# Nanobody substitutions at the surface of a bacterial helix-turn-helix transcriptional regulator

The target, a bacterial helix-turn-helix transcriptional regulator, has the sequence: MEKNIGTVSDFLELTPEETILVEIKLALSQGLKEHRQELMTQSTLASKTSSSQPRVAKAENGDASVSIELLLRAILATGATPQDIGKIIANVE

The starting nanobody is: ELQLVESGGGLVQAGGSLTVSCAASGFPVRGYVMGWSRQAPGKERELVAGILLEGRTNYADTVKGRFTISRDNAKNTLYLQMNSLKPEDTAMYYCARFRLRSIVNDKNNGYWGQGTQVTVSG

Backbone model:
């Protein structure tokens, strides 16, 4: 088999699982921003989640320190449904 | 607007060292998978180094042990330290924000800067 470099994830030696998790986190970050920005400020969302505006900003920017759980809690705090979260994840393609 | 601006390229003698930089604007480098590619005249673009969100790195076999990728999140800047340079390292070096499931030699595998030329004379 000749050495076809394959994908960027292959180059970085990511497993398929790791690749999907990174993509899901990024999609959740984008989805959080989209759901929040039409409804409330980052400061308001921070109050609803007992967090801070800088931490909400990190969540929306895909900061590696932000857990998937925090992202989900923040998305739900915007009034999103489990179906909305499902749609965000389905966009990972 | 998203921008990646490479700098620091130049002419260096074989065995020398050079650091190239990539200033990003419009997005935080720490929130994405970033890296460096290079393209020599008449060759396909190849990945040389990448860095994950948590800081894990990998390198092409041709540069392992000689090149080090790093980032300064406060300056929103990505670096490539190149040591023990060889004439074969002569190329245009591009900073990139990668799409993980894109093919590595596809120009569309991420968002790219304009490049900075590194020329190694032997």
């Amino acid at each position: 088999m000749e050495k076809n470099i394959g994908t960027v994830s292959d180059f970085l030696e990511l497993t398929p699982e790791e690749t999907i998790l990174v993509e899901i986190k990024l999609a959740l970050s984008q989805g959080l921003k989209e759901h929040r920005q039409e409804l409330m400020t980052q400061s308001t969302l921070a109050s609803k989640t007992s967090s801070s505006q800088p931490r909400v900003a990190k969540a929306e920017n895909g900061d590696a320190s932000v857990s998937i759980e925090l992202l989900l809690r923040a998305i739900l705090a915007t009034g999103a449904t489990p179906q909305d979260i499902g749609k965000i994840i389905a966009n990972v393609e | 607007e998203l921008q990646l601006v490479e700098s620091g390229g130049g002419l260096v003698q074989a065995g020398g060292s050079l650091t190239v930089s990539c200033a990003a604007s419009g997005f935080p480098v720490r929130g994405y998978v970033m890296g460096w590619s290079r393209q020599a005249p008449g060759k396909e673009r190849e990945l040389v180094a990448g860095i994950l969100l948590e800081g894990r790195t990998n390198y092409a076999d041709t540069v392992k042990g000689r090149f080090t990728i790093s980032r300064d999140n406060a300056k929103n800047t990505l670096y490539l330290q190149m040591n023990s340079l060889k004439p074969e390292d002569t190329a245009m070096y591009y900073c990139a924000r990668f799409r993980l499931r894109s093919i590595v030699n596809d120009k569309n595998n991420g968002y790219w800067g304009q490049g900075t030329q590194v020329t190694v004379s032997g």

Residues are numbered sequentially along each chain. The site combines a hydrophobic patch around target Val8, Phe11, Leu12 and Leu14, the acidic Glu18 and Glu23, and a helix end and loop spanning Asn61 to Ala64. The nanobody's CDR3 pairs with the target backbone between Gly6 and Ser9, CDR2 covers Leu12 and Leu14, and CDR1 meets Asn61 and Asp63. All structures and binding outcomes here are computational predictions, not experimental measurements. Each variant is compared with the template, the best design up to that point.

## Leu53Pro

Leu53Pro, in CDR2, is predicted to boost binding greatly and is carried forward. Leucine rests against target Ala64, whereas proline only grazes Gly62 and Ala64. The gains lie in CDR1: Arg30 packs against target Asn61, Gly31 forms a backbone hydrogen bond with it, and Tyr32 meets target Leu26. The compact, rigid proline may let this neighbouring loop settle closer.

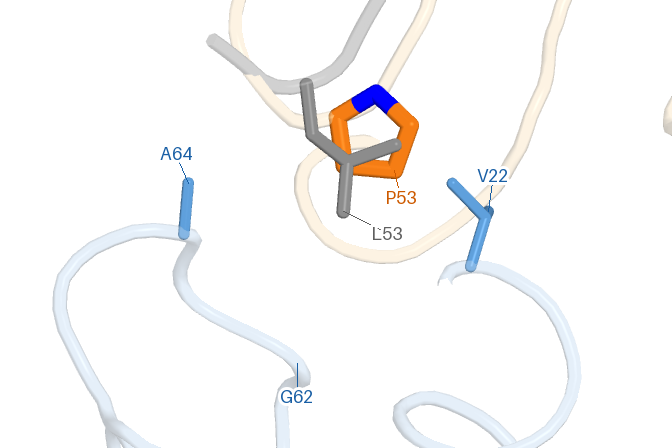
Leu53Pro beside target Val22, Gly62 and Ala64, with the old side chain gray, the new one orange and target residues blue. Dashes in these pictures mark polar contacts in a single prediction; the text counts only contacts that most of the models share.

## Arg30Ser/Arg99Tyr

With Arg30Ser/Arg99Tyr, predicted affinity decreases. In CDR1, serine replaces the salt bridge to target Asp63 with a hydrogen bond, and the neighbouring Gly31 and Tyr32 lose their hydrogen bonds to the target. CDR3 position 99 is peripheral with either side chain, making the lost charge pair the likelier cause.

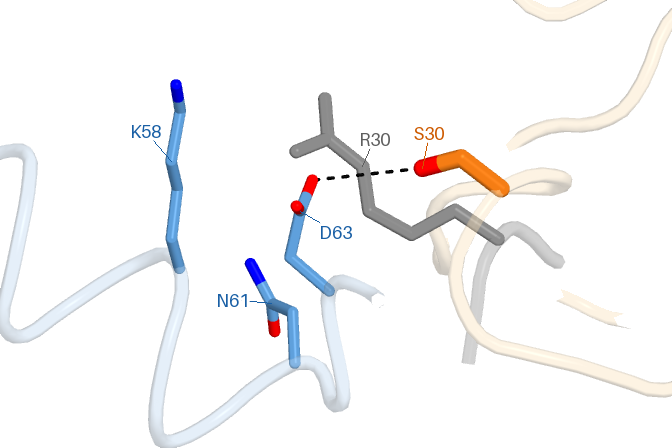
Arg30Ser near target Lys58, Asn61 and Asp63.

## Phe98Leu/Ser102Gly

The CDR3 pair Phe98Leu/Ser102Gly improves the modelled interface and enters the template. Position 98 still supplies a hydrophobic contact to target Val8, and position 102 keeps its backbone hydrogen bond to the same residue. These contacts do not explain the gain.

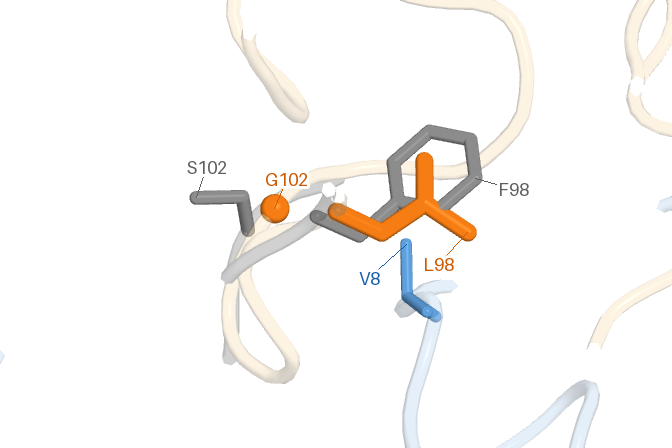
Phe98Leu and Ser102Gly around target Val8.

## Glu54Asp/Gly102Asp

Predicted affinity increases with Glu54Asp/Gly102Asp, and both substitutions are kept. CDR2 position 54 remains at the edge of target Ala64, while Asp102 preserves the backbone bond to target Val8. Binder Val104 now also packs against Val8, which may help, although neither substitution can be credited alone.

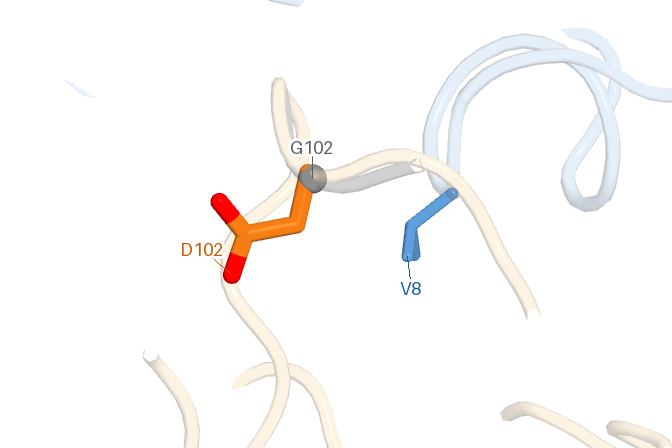
Gly102Asp next to target Val8.

## Leu100Asn

Leu100Asn, in CDR3, is predicted to diminish binding sharply. Leucine nestles among target Val8, Ser9, Leu14, Thr19 and Val22. Asparagine retains the backbone hydrogen bonds but packs only against Thr19, suggesting that a polar amide is a poor match for this largely nonpolar pocket.

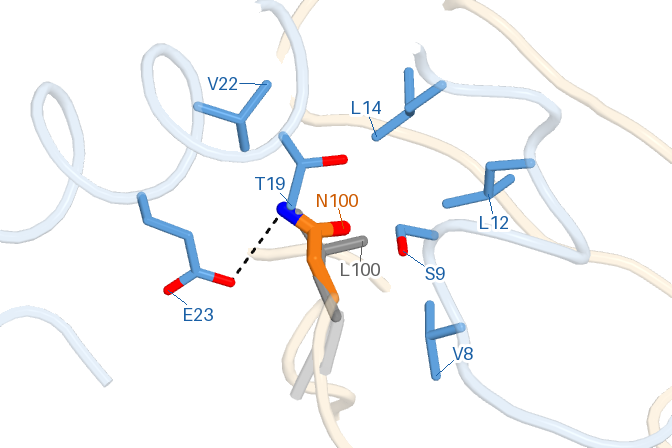
Leu100Asn among target Val8, Ser9, Leu14, Thr19 and Val22.

## Gly31Ser/Asp102Ser

The modelled interface deteriorates markedly with Gly31Ser/Asp102Ser. Ser31 touches target Gly62 and still hydrogen-bonds to Asn61, but glycine's backbone-to-backbone pairing is gone. Position 102 keeps its bond to target Val8. A side chain at 31 may disturb the close approach of CDR1, though removing Asp102 could also contribute.

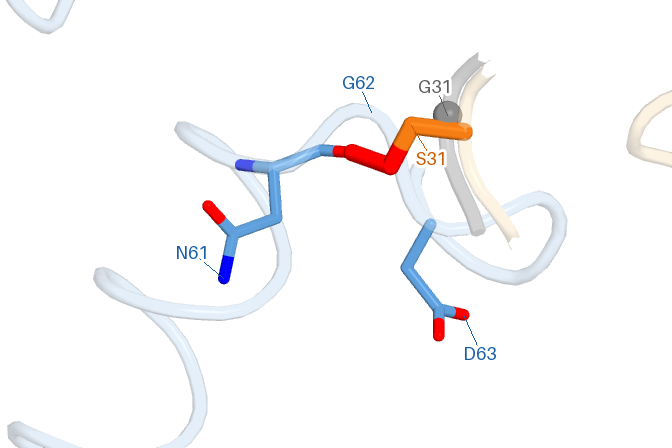
Gly31Ser beside target Asn61, Gly62 and Asp63.

## Asp54Phe/Arg101Lys

Asp54Phe/Arg101Lys brings a large decrease in predicted affinity. Phenylalanine gains packing against target Val22, Lys25 and Ala64. In CDR3, however, lysine lies against target Glu93, and arginine's salt bridge to Glu23 disappears. Positive charge alone apparently does not secure that pairing.

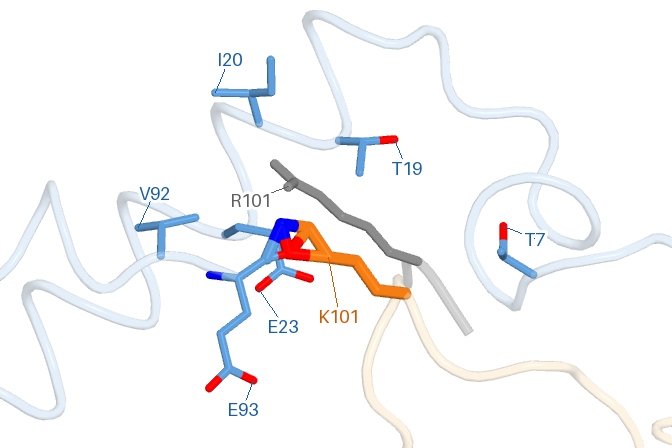
Arg101Lys with target Thr19, Glu23 and Glu93.

## Asn58Gln/Val104Tyr

Asn58Gln/Val104Tyr leaves predicted affinity about the same, so the template stands. In CDR2, glutamine exchanges a hydrogen bond to the target's Phe11 backbone for one to Glu13. In CDR3, tyrosine keeps valine's backbone bond to target Gly6 and extends its packing to Phe11, with no net benefit for the pair.

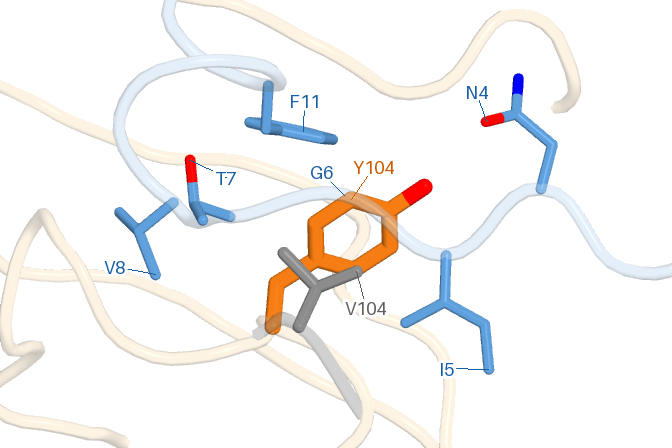
Val104Tyr along target Gly6, Thr7, Val8 and Phe11.

## Asp54Pro

Asp54Pro is predicted to diminish binding greatly. Proline sits more closely against target Ala64 than aspartate does, but binder Tyr32 loses its packing with target Leu26. These small shifts hardly explain so large an effect; a second consecutive proline may strain CDR2.

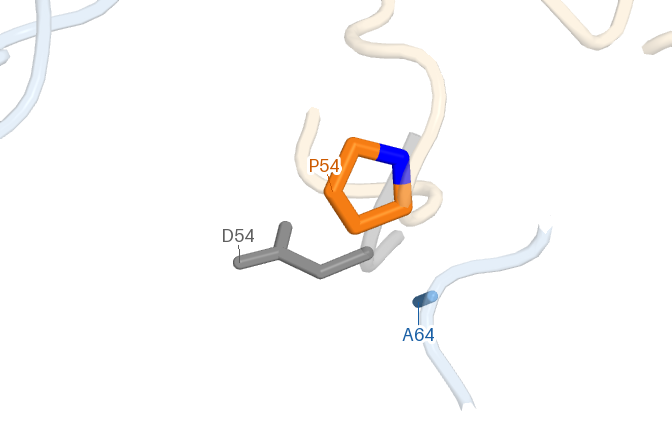
Asp54Pro next to target Ala64.

## Gly31Gln/Pro53Phe

With Gly31Gln/Pro53Phe, the modelled interface deteriorates severely. Phenylalanine reaches target Val22, Leu26 and Gly62, while glutamine bonds to the target backbone at Glu60 in place of glycine's bond to Asn61. Binder Arg30 loses its salt bridge and Pro28 its packing, suggesting that the added bulk displaces CDR1.

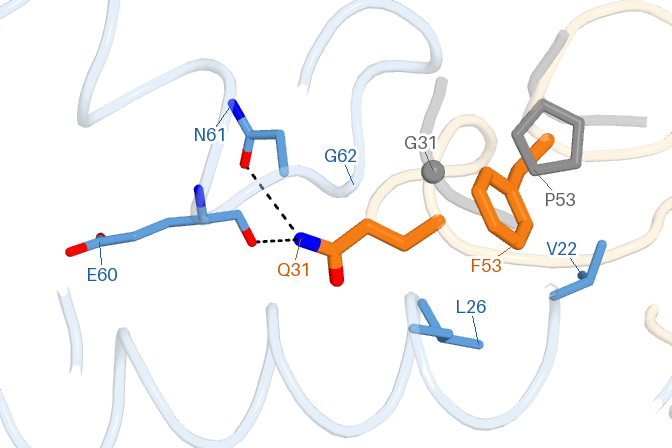
Gly31Gln and Pro53Phe with target Val22, Leu26, Glu60, Asn61 and Gly62.

## Pro28Leu/Arg30Thr

Predicted affinity decreases steeply with Pro28Leu/Arg30Thr. Leucine preserves the contact with target Asn61, but the short, neutral threonine cannot form a salt bridge to Asp63. As in the Ser30 variant, binder Gly31 and Tyr32 lose their hydrogen bonds, consistent with arginine anchoring the loop.

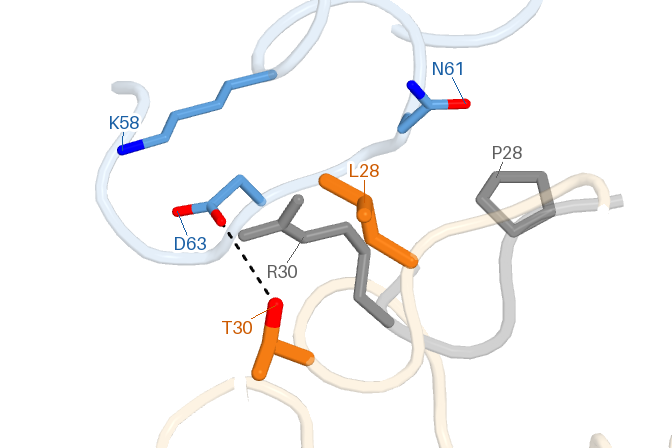
Pro28Leu and Arg30Thr near target Lys58, Asn61 and Asp63.

## Asn58Thr/Arg101Lys

Asn58Thr/Arg101Lys is predicted to diminish binding strongly. Threonine lies against target Phe11 and Leu12 without asparagine's hydrogen bond, and lysine only brushes target Glu23. Both Lys101 variants thus lack the salt bridge, which implicates this substitution without isolating it.

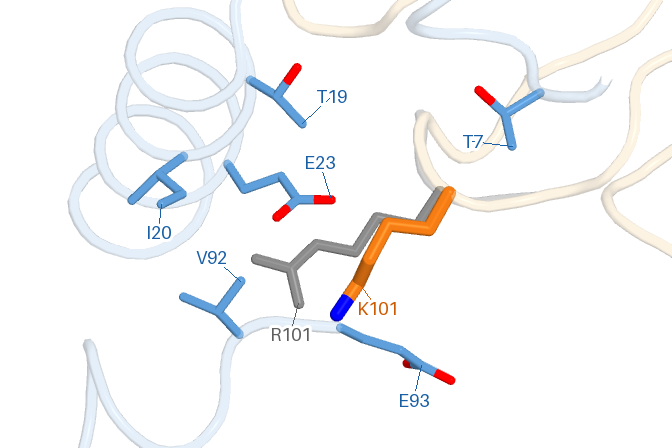
Arg101Lys with target Thr7, Glu23 and Glu93.

## Gly31Val/Leu52Val

Gly31Val/Leu52Val causes a large deterioration of the modelled interface. In CDR2, Val52 still covers target Leu12 and Leu14. Val31 presses against target Asn61 and Gly62 but forfeits the backbone hydrogen bond, and binder Pro28 loses its packing, again pointing to crowding in CDR1.

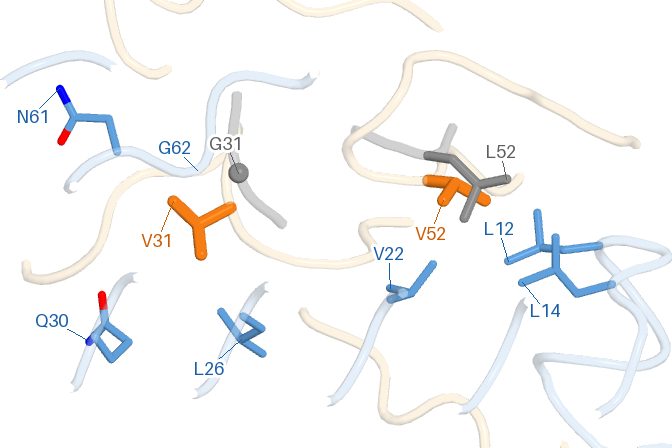
Gly31Val and Leu52Val with target Leu12, Leu14, Asn61 and Gly62.

## Tyr59Asp

Predicted binding is essentially unchanged by Tyr59Asp, which is not retained. Either side chain at this CDR2 position only skims target Phe11, although binder Ala60 now packs there. The marginal location probably explains why such different chemistry is tolerated.

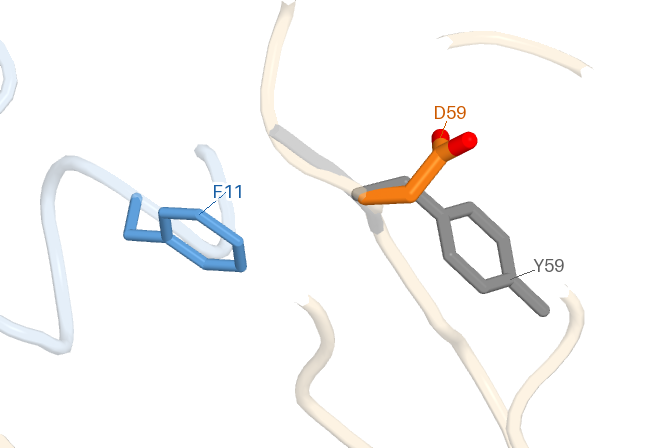
Tyr59Asp near target Phe11.

## Arg99Lys

Arg99Lys has no appreciable effect on predicted affinity, and the template keeps arginine. Arginine makes glancing contact with target Val8 and Glu93, and lysine with Val8 alone, so this conservative exchange seems to have little to disturb.

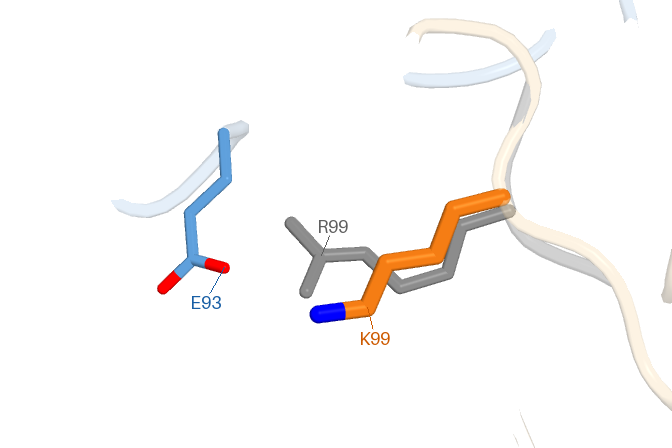
Arg99Lys near target Glu93.

## Gly31Leu/Thr57Tyr

With Gly31Leu/Thr57Tyr, predicted affinity decreases greatly. CDR2 position 57 stays on the fringe of target Leu12. Leu31 contacts target Asn61 without the backbone bond, while binder Pro28 and Tyr32 lose packing. A side chain at 31 is once more the probable obstacle.

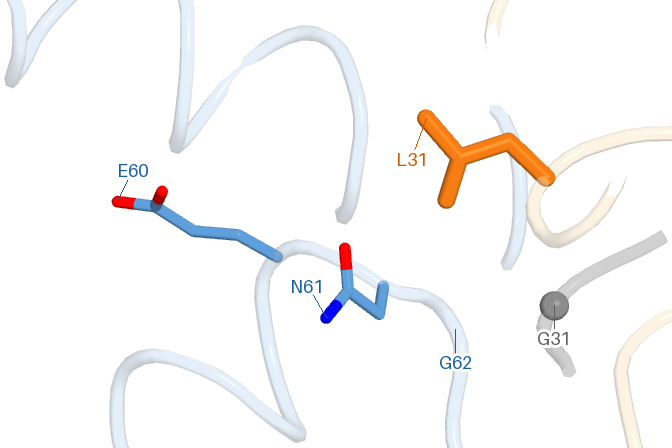
Gly31Leu beside target Glu60, Asn61 and Gly62.

## The final template and the requirements of the site

The best design carries Leu53Pro/Glu54Asp/Phe98Leu/Ser102Asp. Its predicted binding is far better than that of the starting nanobody, although the interface is modelled with only moderate confidence.

Its sequence is: ELQLVESGGGLVQAGGSLTVSCAASGFPVRGYVMGWSRQAPGKERELVAGILPDGRTNYADTVKGRFTISRDNAKNTLYLQMNSLKPEDTAMYYCARLRLRDIVNDKNNGYWGQGTQVTVSG

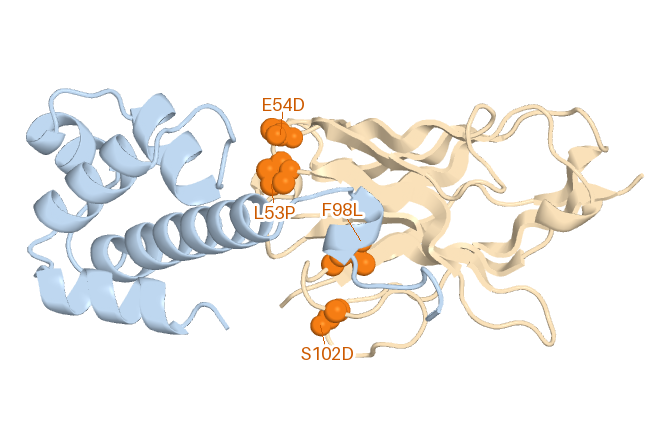
The final complex, with the target pale blue, the binder pale orange and side chains that differ from the start as orange spheres.

The predictions favor a CDR3 that pairs its backbone with target Gly6, Val8 and Ser9, fills the adjoining pocket with the hydrophobic Leu100, and reaches target Glu23 through Arg101. In CDR1, they favor Arg30 opposite target Asp63 and glycine at 31 for a close approach to Asn61. In CDR2, proline is preferred to leucine at 53, while Leu52, Arg56 and Asn58 supply packing, a salt bridge to target Glu18 and a hydrogen bond to the Phe11 backbone, respectively. Binder Asp54, Leu98 and Asp102 belong to the favored combination, though each entered in a paired substitution.

Binder positions 59 and 99 tolerate the single substitutions tried. The predictions argue against a polar residue at 100 and proline at 54 and, on the evidence of paired substitutions, against any side chain at 31 or replacing arginine at 30 or 101. Extra hydrophobic contact is not favored when it comes at the expense of these salt bridges and backbone hydrogen bonds.